Notebook: a nanobody against a Mob1/phocein family protein

The target is a Mob1/phocein family protein from Strongyloidea, possibly a single domain of it. The binder is a nanobody of 113 residues. Every structure and every binding outcome in these pages is computed, not measured at the bench.

Target sequence: MYGVIAEVCTKQSCPTMSGGSKYEYLWQDGAEYKKPTRVAAPDYMMLLMDWIEVRINDENIFPTSTNVPFPKDFRQICKKILTRLFRVFVHVYIHHFDRLVDIGAVCFVP

Starting nanobody: QVQLQESGGGLVQAGGSLRLSCAASGNIRRNRTMGWYRQAPGKEREFVAAILVSDDTNYADSVKGRFTISRDNAKNTVYLQMNSLKPEDTAVYYCASLQGRYWGQGTQVTVSS

Backbone model:
């Protein structure tokens, strides 16, 4: 899904990460982007994929041993991951619906 | 797996220039977000510059206007052009991928006054 959407979701077509006309999502990660920053939608999606990959592979968040407990804020971390993923879904659903129909991810009803 | 190899460091006088290179290999997408970090002796590693998949860039305030990040997707290589170097730019410079999940071994930059 991501690679197929990248053909239509470009800096030129999507210069901001938006969910319709009401919502603009800013990127912030506490490292390379300490302040909330406007980025194009494809940049947001790649930053998010990298951000998620780092966290999924962090044994202090997602332990691989029964001797290592989940962090106290595990649920908050998971909620943040899911919330950010939802922003991607909203953007794609609102702004790239025709591509979703083309790949069979949604059913088009006239 | 991603492997990163920095090169181009060295000794330079204040006001001089250096160009760092980072060759990426392994399972890395050519338009992936890449960055440079640096660590001076006795200090924490700090962000220097990043280049996004759209080729937009972000810089730490301390290097804006002096440093330029760029890339050559055909060579899978990222560059850091460092101009107007200052003694406080002295550090080991690291190329990074995945927001610092993958690091190179670093290249020393030393700026003499």
């Amino acid at each position: 899904m991501y690679g197929v959407i990248a053909e239509v979701c470009t800096k030129q077509s999507c210069p901001t990460m938006s969910g319709g006309s009401k919502y603009e999502y800013l990127w912030q990660d506490g490292a390379e982007y300490k302040k909330p920053t406007r980025v194009a939608a494809p940049d947001y999606m790649m930053l998010l994929m990298d951000w998620i990959e780092v966290r999924i592979n962090d044994e202090n968040i997602f332990p691989t041993s029964t001797n290592v407990p989940f962090p106290k804020d595990f649920r908050q971390i998971c909620k943040k991951i899911l919330t950010r993923l939802f922003r991607v879904f909203v953007h794609v659903y609102i702004h790239h619906f025709d591509r979703l129909v083309d790949i069979g991810a949604v059913c088009f009803v006239p | 797996q991603v492997q990163l190899q920095e090169s181009g460091g060295g000794l330079v006088q204040a006001g001089g220039s250096l160009r760092l290179s980072c060759a990426a290999s392994g399972n890395i997408r050519r338009n992936r977000t890449m960055g440079w970090y640096r660590q001076a002796p006795g200090k924490e590693r700090e962000f220097v510059a990043a280049i996004l998949v759209s080729d937009d860039t972000n810089y730490a305030d301390s290097v804006k206007g002096r440093f330029t990040i760029s890339r050559d997707n055909a060579k899978n290589t990222v560059y850091l052009q460092m101009n107007s170097l200052k003694p406080e730019d002295t550090a080991v410079y690291y190329c990074a991928s995945l927001q610092g999940r993958y690091w190179g071994q670093g290249t020393q930059v030393t700026v003499s006054s």

Residues are numbered sequentially along each chain, not by an antibody scheme. In the starting model the nanobody sits on a target surface that mixes acidic residues (Glu32, Asp43, Asp50, Glu53) with greasy ones (Met46, Leu47). From CDR1, binder Arg32 forms salt bridges with target Asp50 and Glu53. From CDR2, binder Leu52 packs against target Tyr33, Asp43 and Leu47. From CDR3, binder Leu98 and Gln99 lie against target Asp50, and Gln99 also meets Trp51. This design is the first parent.

Mutant 1 carries Asp56 to Tyr and Asn58 to Arg in CDR2, and Gln99 to Val in CDR3. In the parent, Asp56 pairs with target Lys11 but sits near the like-charged Asp43; Asn58 hydrogen-bonds to the backbone of target Glu32 and packs on Tyr33; Gln99 packs on Asp50 and Trp51. The mutant is predicted to grip the target far less firmly than the parent, which stays. The model finds no reliable placement, so new contacts cannot be read. Losing Asn58's hydrogen bond may contribute.

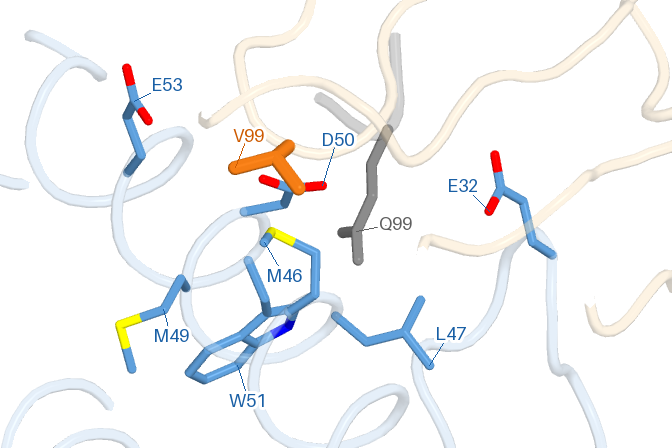
Gln99 to Val laid onto the parent's pose, old side chain gray and new one orange, with target residues including Asp50 and Trp51 in blue. In every panel, a dashed line is a polar contact in that particular model; a bond that most other predictions lack is treated as absent in the text.

Mutant 2 carries Thr33 to Asp in CDR1 and Leu98 to Tyr in CDR3. Thr33 packs on target Leu47, and Leu98 on target Asp50. With these mutations, the modelled association seems to deteriorate badly, and the parent stays. Again no trustworthy pose emerges. A likely problem is Asp33, which brings negative charge to an already acidic surface.

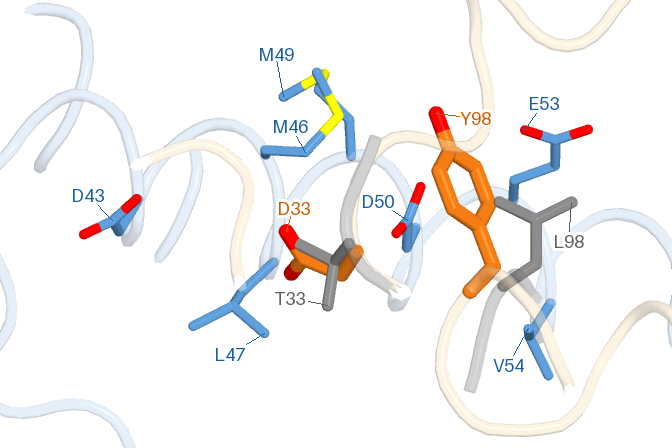
Thr33 to Asp and Leu98 to Tyr laid onto the parent's pose, with target residues including Leu47, Asp50 and Glu53.

Mutant 3 carries Arg32 to Lys in CDR1 and Leu52 to Asp in CDR2. Arg32 holds target Asp50 and Glu53 by charge; Leu52 packs on Tyr33, Asp43 and Leu47. Predicted binding is much weaker, so the parent is kept. The new contacts are not resolved. Asp52 probably hurts by replacing a greasy side chain with a negative one close to target Asp43.

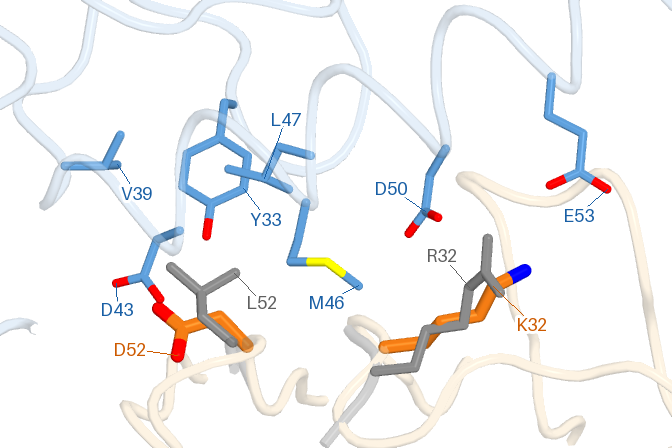
Arg32 to Lys and Leu52 to Asp, with target residues including Asp43, Leu47, Asp50 and Glu53.

Mutant 4 carries Thr33 to Ser, Leu52 to Asn and Asp56 to Phe. The parent's Thr33 and Leu52 both pack on target Leu47, while Asp56 pairs with Lys11. Compared with the parent, this binder is expected to hold the target far less firmly, and it is dropped. The model cannot place it with confidence. Polar Asn52 is likely a poor substitute for Leu52 against Leu47, though three mutations are mixed here.

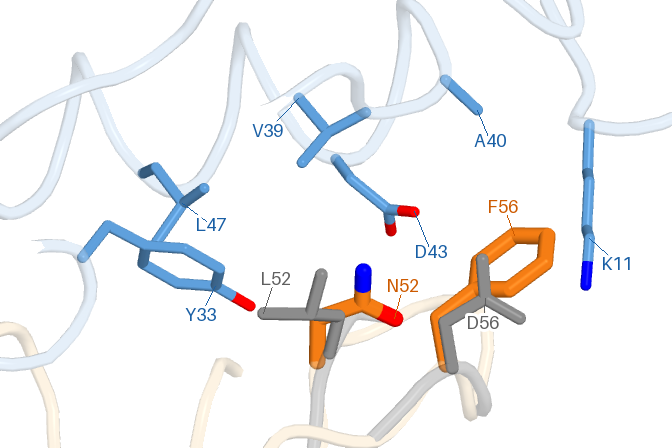
Leu52 to Asn and Asp56 to Phe laid onto the parent's pose, with target residues including Lys11, Tyr33, Asp43 and Leu47.

Mutant 5 carries Thr33 to Val, Leu52 to His and Val53 to Arg. Besides the Thr33 and Leu52 packing already described, the parent's Val53 packs on target Asp43 and Met46 and makes a backbone hydrogen bond to Asp43. The association is predicted to deteriorate strongly, and the parent stands. No dependable contacts can be listed. His52, more polar than Leu, may fit the greasy contact with Leu47 less well.

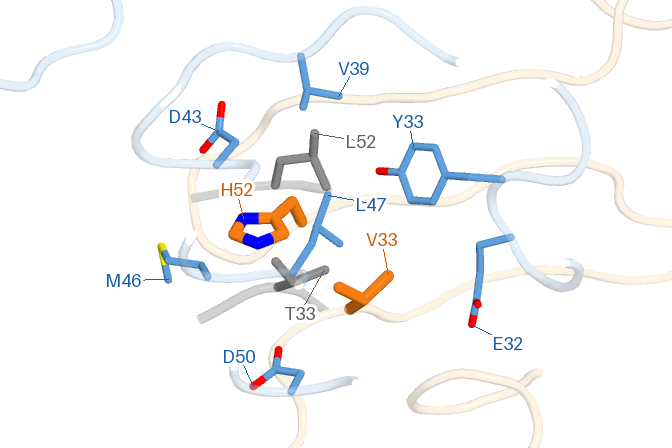
Thr33 to Val and Leu52 to His, with target residues including Tyr33, Asp43, Met46 and Leu47.

Mutant 6 carries Arg32 to Lys, Ser54 to Thr and Asn58 to Gly. Arg32 makes the acidic salt bridges, Ser54 hydrogen-bonds to target Asp43 and touches Lys11, and Asn58 reaches the backbone of Glu32. Computed binding is much weaker; the parent is unchanged. The pose is too uncertain to interpret. Gly58 has no side chain with which to replace Asn58's hydrogen bond, a probable part of the loss.

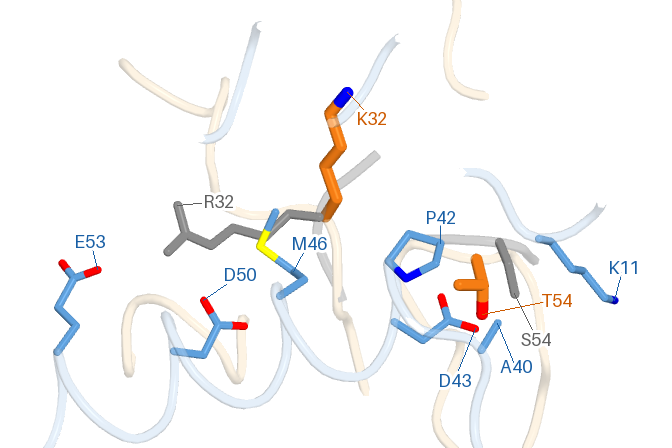
Arg32 to Lys and Ser54 to Thr laid onto the parent's pose, with target residues including Lys11, Asp43, Asp50 and Glu53.

Mutant 7 carries Thr33 to His and Leu98 to Tyr. Thr33 packs on target Leu47 and Leu98 on Asp50. This binder is predicted to grip the target more firmly than the parent, and becomes the new parent. His33 keeps Leu47 and adds a hydrogen bond to Glu32. Tyr98 hydrogen-bonds to Trp27 and Asp29 and packs on both, as well as on Glu32, Leu47, Asp50 and Trp51. Gln99 now hydrogen-bonds to Arg55 instead of packing on Asp50 and Trp51. Tyr98's aromatic ring and hydroxyl plausibly suit this mixed surface. Mutant 2 had the same Tyr98, so the difference between the two lies in residue 33: His is favored over Asp.

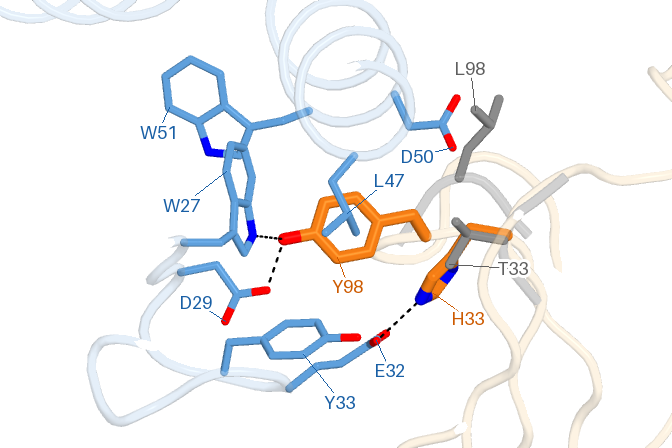
Thr33 to His and Leu98 to Tyr, with target residues including Trp27, Asp29, Glu32, Leu47 and Trp51.

Mutant 8 carries Asn58 to Tyr and Tyr98 to Phe. Asn58 holds the backbone of target Glu32, and Tyr98 makes the hydrogen bonds and broad packing just gained. With both changed, the modelled association seems to deteriorate severely, and the parent remains. The model offers no firm pose. Phe98 lacks the hydroxyl needed for Tyr98's hydrogen bonds, which may matter, but Tyr58 is a second suspect.

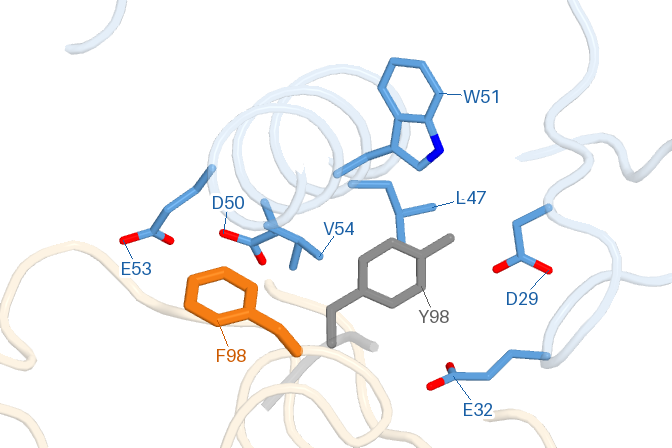
Tyr98 to Phe laid onto the parent's pose, with target residues including Asp29, Glu32, Asp50 and Trp51.

Mutant 9 carries Asn31 to Leu and His33 to Ile, both in CDR1. Asn31 has no steady target contact; His33 hydrogen-bonds to target Glu32 and packs on Leu47. Predicted binding is stronger, and this mutant becomes the parent. Leu31 still touches nothing steadily. Ile33 packs on Met46 and Leu47 and makes a backbone hydrogen bond to Asp50, while Arg32 now also packs on Met46 and Met49. Greasy Ile33 probably suits its greasy neighbors, although Leu31 is not ruled out as a contributor.

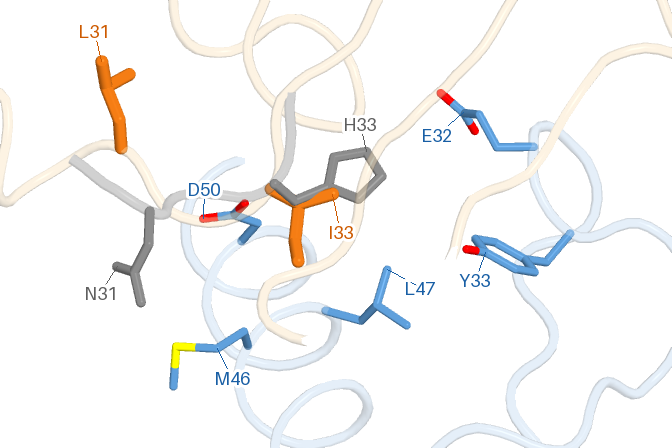
Asn31 to Leu and His33 to Ile, with target residues including Glu32, Met46, Leu47 and Asp50.

Mutant 10 carries Ile28 to Ser, Arg30 to Ser and Asp56 to Leu. Residues 28 and 30 make no steady contact; Asp56 pairs with target Lys11 but lies close to like-charged Asp43. The result is predicted to hold the target more firmly than the parent, and is carried forward. Leu56 packs on Val39 and Asp43, giving up the Lys11 salt bridge. Arg29 now pairs with Glu53, and Arg32 keeps its pairing with Asp50 alone. Removing the negative charge near Asp43 may help, but the two Ser mutations came along too.

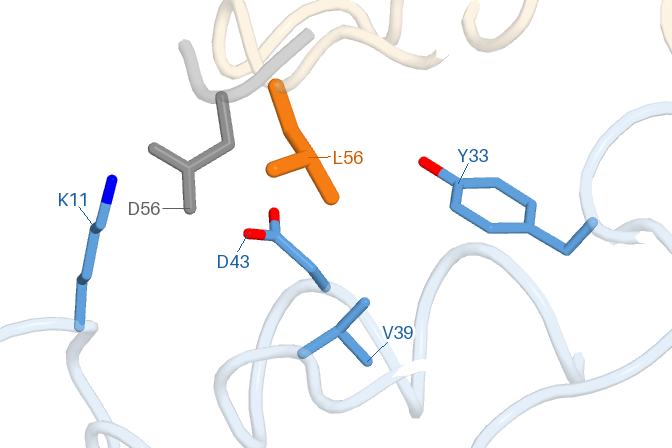
Asp56 to Leu, with target residues Lys11, Tyr33, Val39 and Asp43.

Mutant 11 carries Ser54 to His, Asn58 to Met and Arg101 to Ser. Ser54 hydrogen-bonds to target Asp43, Asn58 to the backbone of Glu32, and Arg101 pairs with Glu53 while packing on Val54 and Asn57. The association is predicted to deteriorate greatly, and the parent stays. No contacts can be trusted. Uncharged Ser101 cannot form the salt bridge to Glu53, a likely share of the damage.

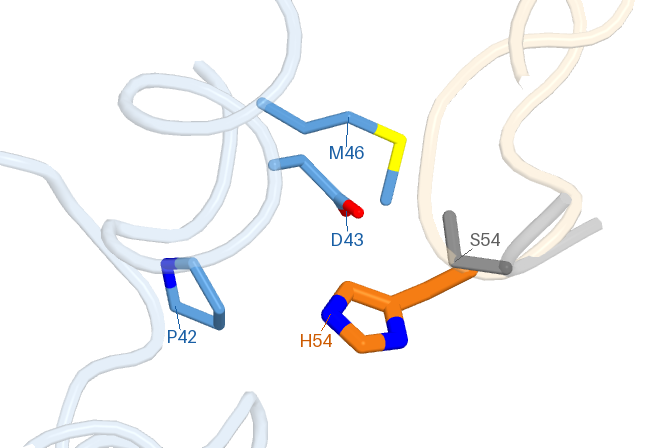
Ser54 to His laid onto the parent's pose, with target residues Pro42, Asp43 and Met46.

Mutant 12 carries Arg32 to Thr, Leu52 to Thr and Gly100 to Leu. Arg32 pairs with target Asp50 and packs on Met46; Leu52 packs on Asp43, Met46 and Leu47; Gly100 only grazes Glu32. Computed binding is far weaker, and the parent is retained. Thr32 keeps a hydrogen bond to Asp50, Thr52 makes only slight contact with Tyr33 and Asp43, and Leu100 finds nothing. Arg29 also loses Glu53. The smaller, uncharged Thr32 and the shorter Thr52 probably replace too little of what was there.

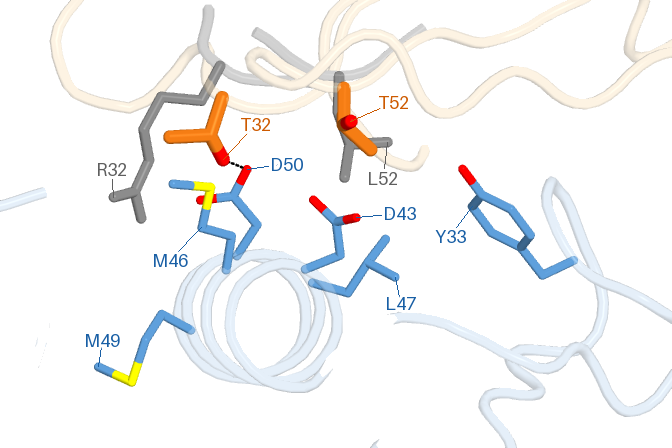
Arg32 to Thr and Leu52 to Thr, with target residues including Asp43, Met46, Leu47 and Asp50.

Mutant 13 carries Ile33 to Leu and Thr57 to Asp. Ile33 packs on target Met46, Leu47 and Asp50; Thr57 makes a marginal contact with Tyr33. This binder is predicted to grip the target less firmly than the parent, a plain loss, and is not adopted. Leu33 packs on Tyr33 instead and makes a backbone hydrogen bond to Asp50, while Asp57 makes no steady contact. Leu is as greasy as Ile, so its different shape may be what costs the packing.

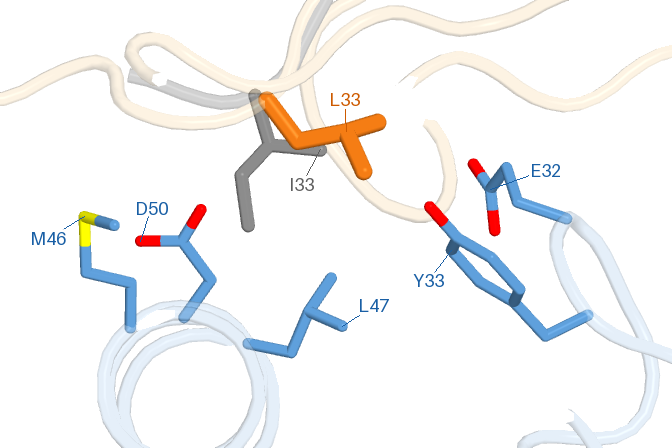
Ile33 to Leu, with target residues including Tyr33, Met46, Leu47 and Asp50.

Mutant 14 carries Tyr98 to Arg and Arg101 to Lys, both in CDR3. Tyr98 hydrogen-bonds to target Trp27 and Asp29 and packs widely; Arg101 pairs with Glu53. With these mutations the modelled association seems to deteriorate heavily, and the parent holds its place. Arg98 does form salt bridges with Asp50 and Glu53, but Lys101 has no steady contact, Arg32 loses Asp50, and Gln99 loses its hydrogen bonds to Asp29 and Glu32. The new charge pairs apparently do not repay the lost aromatic packing and the disturbed neighbors.

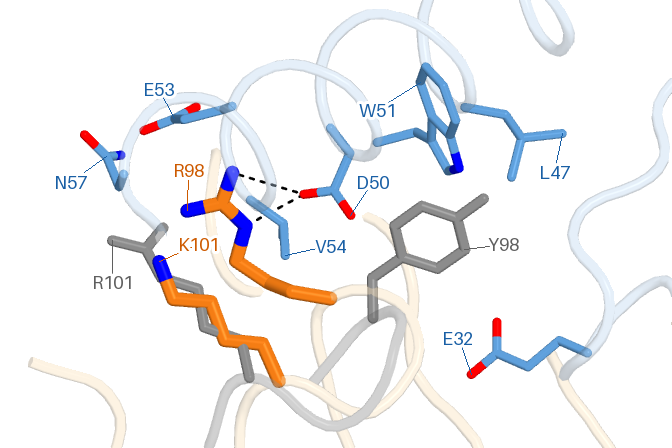
Tyr98 to Arg and Arg101 to Lys, with target residues including Leu47, Asp50, Trp51 and Glu53.

Mutant 15 carries Arg29 to Asn, Ile33 to Leu and Leu56 to Val. Arg29 pairs with target Glu53, Ile33 packs on Met46, Leu47 and Asp50, and Leu56 packs on Val39 and Asp43. Predicted binding is much weaker, and the parent is kept. The pose is left unsettled. Asn29 has no charge to offer Glu53, which may add to the effect of Leu33.

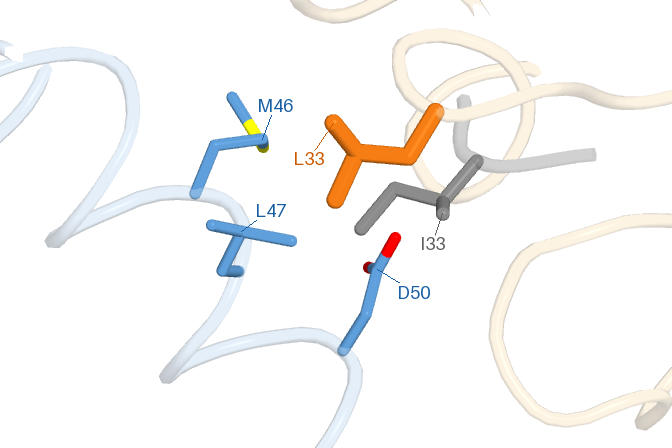
Ile33 to Leu, with target residues Met46, Leu47 and Asp50.

Mutant 16 carries Ile33 to Arg and Arg101 to Lys. Ile33 fills the greasy contact with target Met46 and Leu47; Arg101 pairs with Glu53 and packs on Val54 and Asn57. Compared with the parent, it is expected to grip far less firmly, and it goes no further. Arg33 gains a salt bridge with Glu32, and Lys101 keeps the one with Glu53 but not the packing. Tyr98 also loses its hydrogen bond to Trp27. Charge at position 33 seems a poor trade for greasy packing.

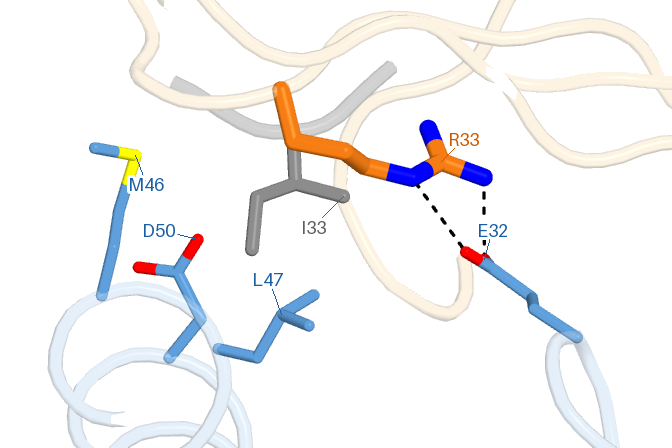
Ile33 to Arg, with target residues Glu32, Met46, Leu47 and Asp50.

Mutant 17 carries Leu56 to Asn and Ser97 to Ile. Leu56 packs on target Val39 and Asp43; Ser97 has only a faint contact with Glu32. The association is predicted to deteriorate by a wide margin, and the parent stays. Asn56 hydrogen-bonds to Lys11 and Ile97 touches nothing steadily. The whole pose shifts: Val53 gains contacts with Pro42 and Asp43, but Arg32 loses its salt bridge with Asp50. Polar Asn56 likely gives up useful greasy packing.

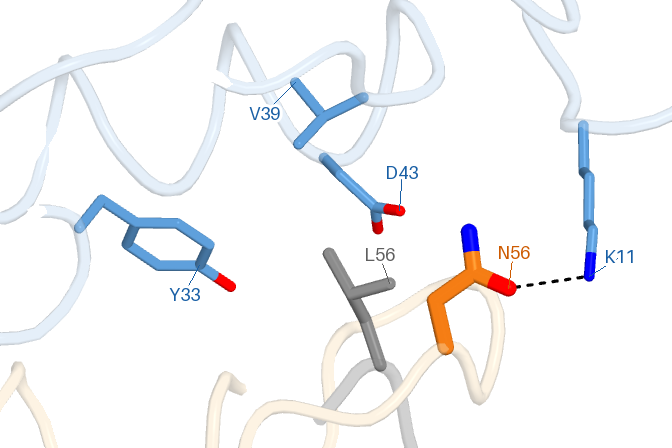
Leu56 to Asn, with target residues Lys11, Tyr33, Val39 and Asp43.

Mutant 18 carries Leu52 to Met, Leu56 to Gln and Gly100 to Asn. Leu52 packs on target Asp43, Met46 and Leu47, Leu56 on Val39 and Asp43, and Gly100 grazes Glu32. Computed binding is far weaker, and the parent is unchanged. The model reaches no clear pose. Polar Gln56 is a plausible weak point beside Val39, while Met52, still greasy, is harder to judge.

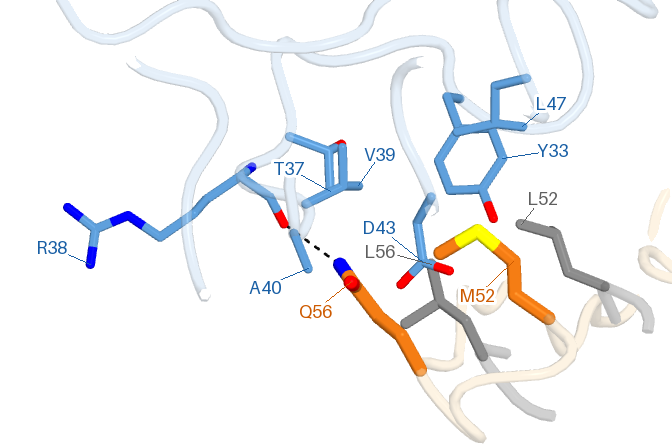
Leu52 to Met and Leu56 to Gln laid onto the parent's pose, with target residues including Tyr33, Val39, Asp43 and Leu47.

The best design is therefore mutant 10, predicted to bind far better than the starting nanobody, with moderate confidence in its interface.

Final sequence: QVQLQESGGGLVQAGGSLRLSCAASGNSRSLRIMGWYRQAPGKEREFVAAILVSDLTNYADSVKGRFTISRDNAKNTVYLQMNSLKPEDTAVYYCASYQGRYWGQGTQVTVSS

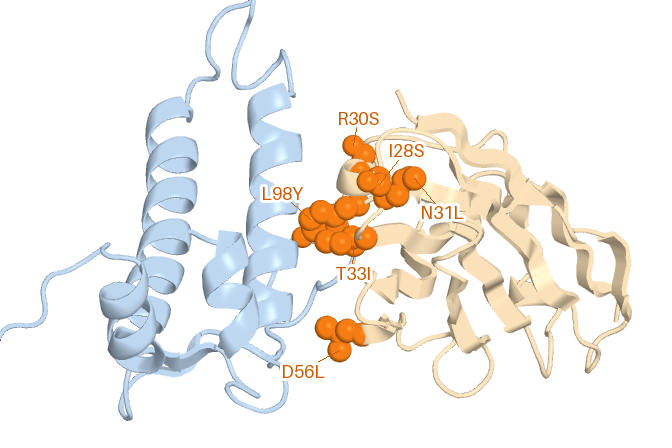
The whole final complex, target pale blue and binder pale orange, with the side chains that differ from the start shown as orange spheres.

What this target wants, as far as the predictions go, is a greasy center ringed by matched charges and hydrogen bonds. At binder position 33 they favor Ile against target Met46 and Leu47; His is serviceable, Asp is disfavored, and Leu and Arg appear only in weaker mutants. At 52 they favor keeping Leu, since every mutant that replaces it does much worse, though never as a lone mutation. At 56, Leu beside Val39 looks better than polar Asn or Gln, with the same caution. At 98, Tyr is favored for its combined packing and hydrogen bonding; Phe and Arg both come with large predicted losses. Positive charge belongs opposite the acidic residues: Arg29 and Arg101 facing Glu53, and Arg32 facing Asp50. Lys at 32 or 101 appears only in much weaker mutants, always with other changes. Asn58 is best left to hold the backbone of Glu32, and Gln99 to hydrogen-bond with its neighbors. The predictions advise against adding negative charge near Asp43, Asp50 and Glu53, and against trading greasy packing for a new salt bridge. Positions 28, 30 and 31 make no steady contact, so their own contribution remains open.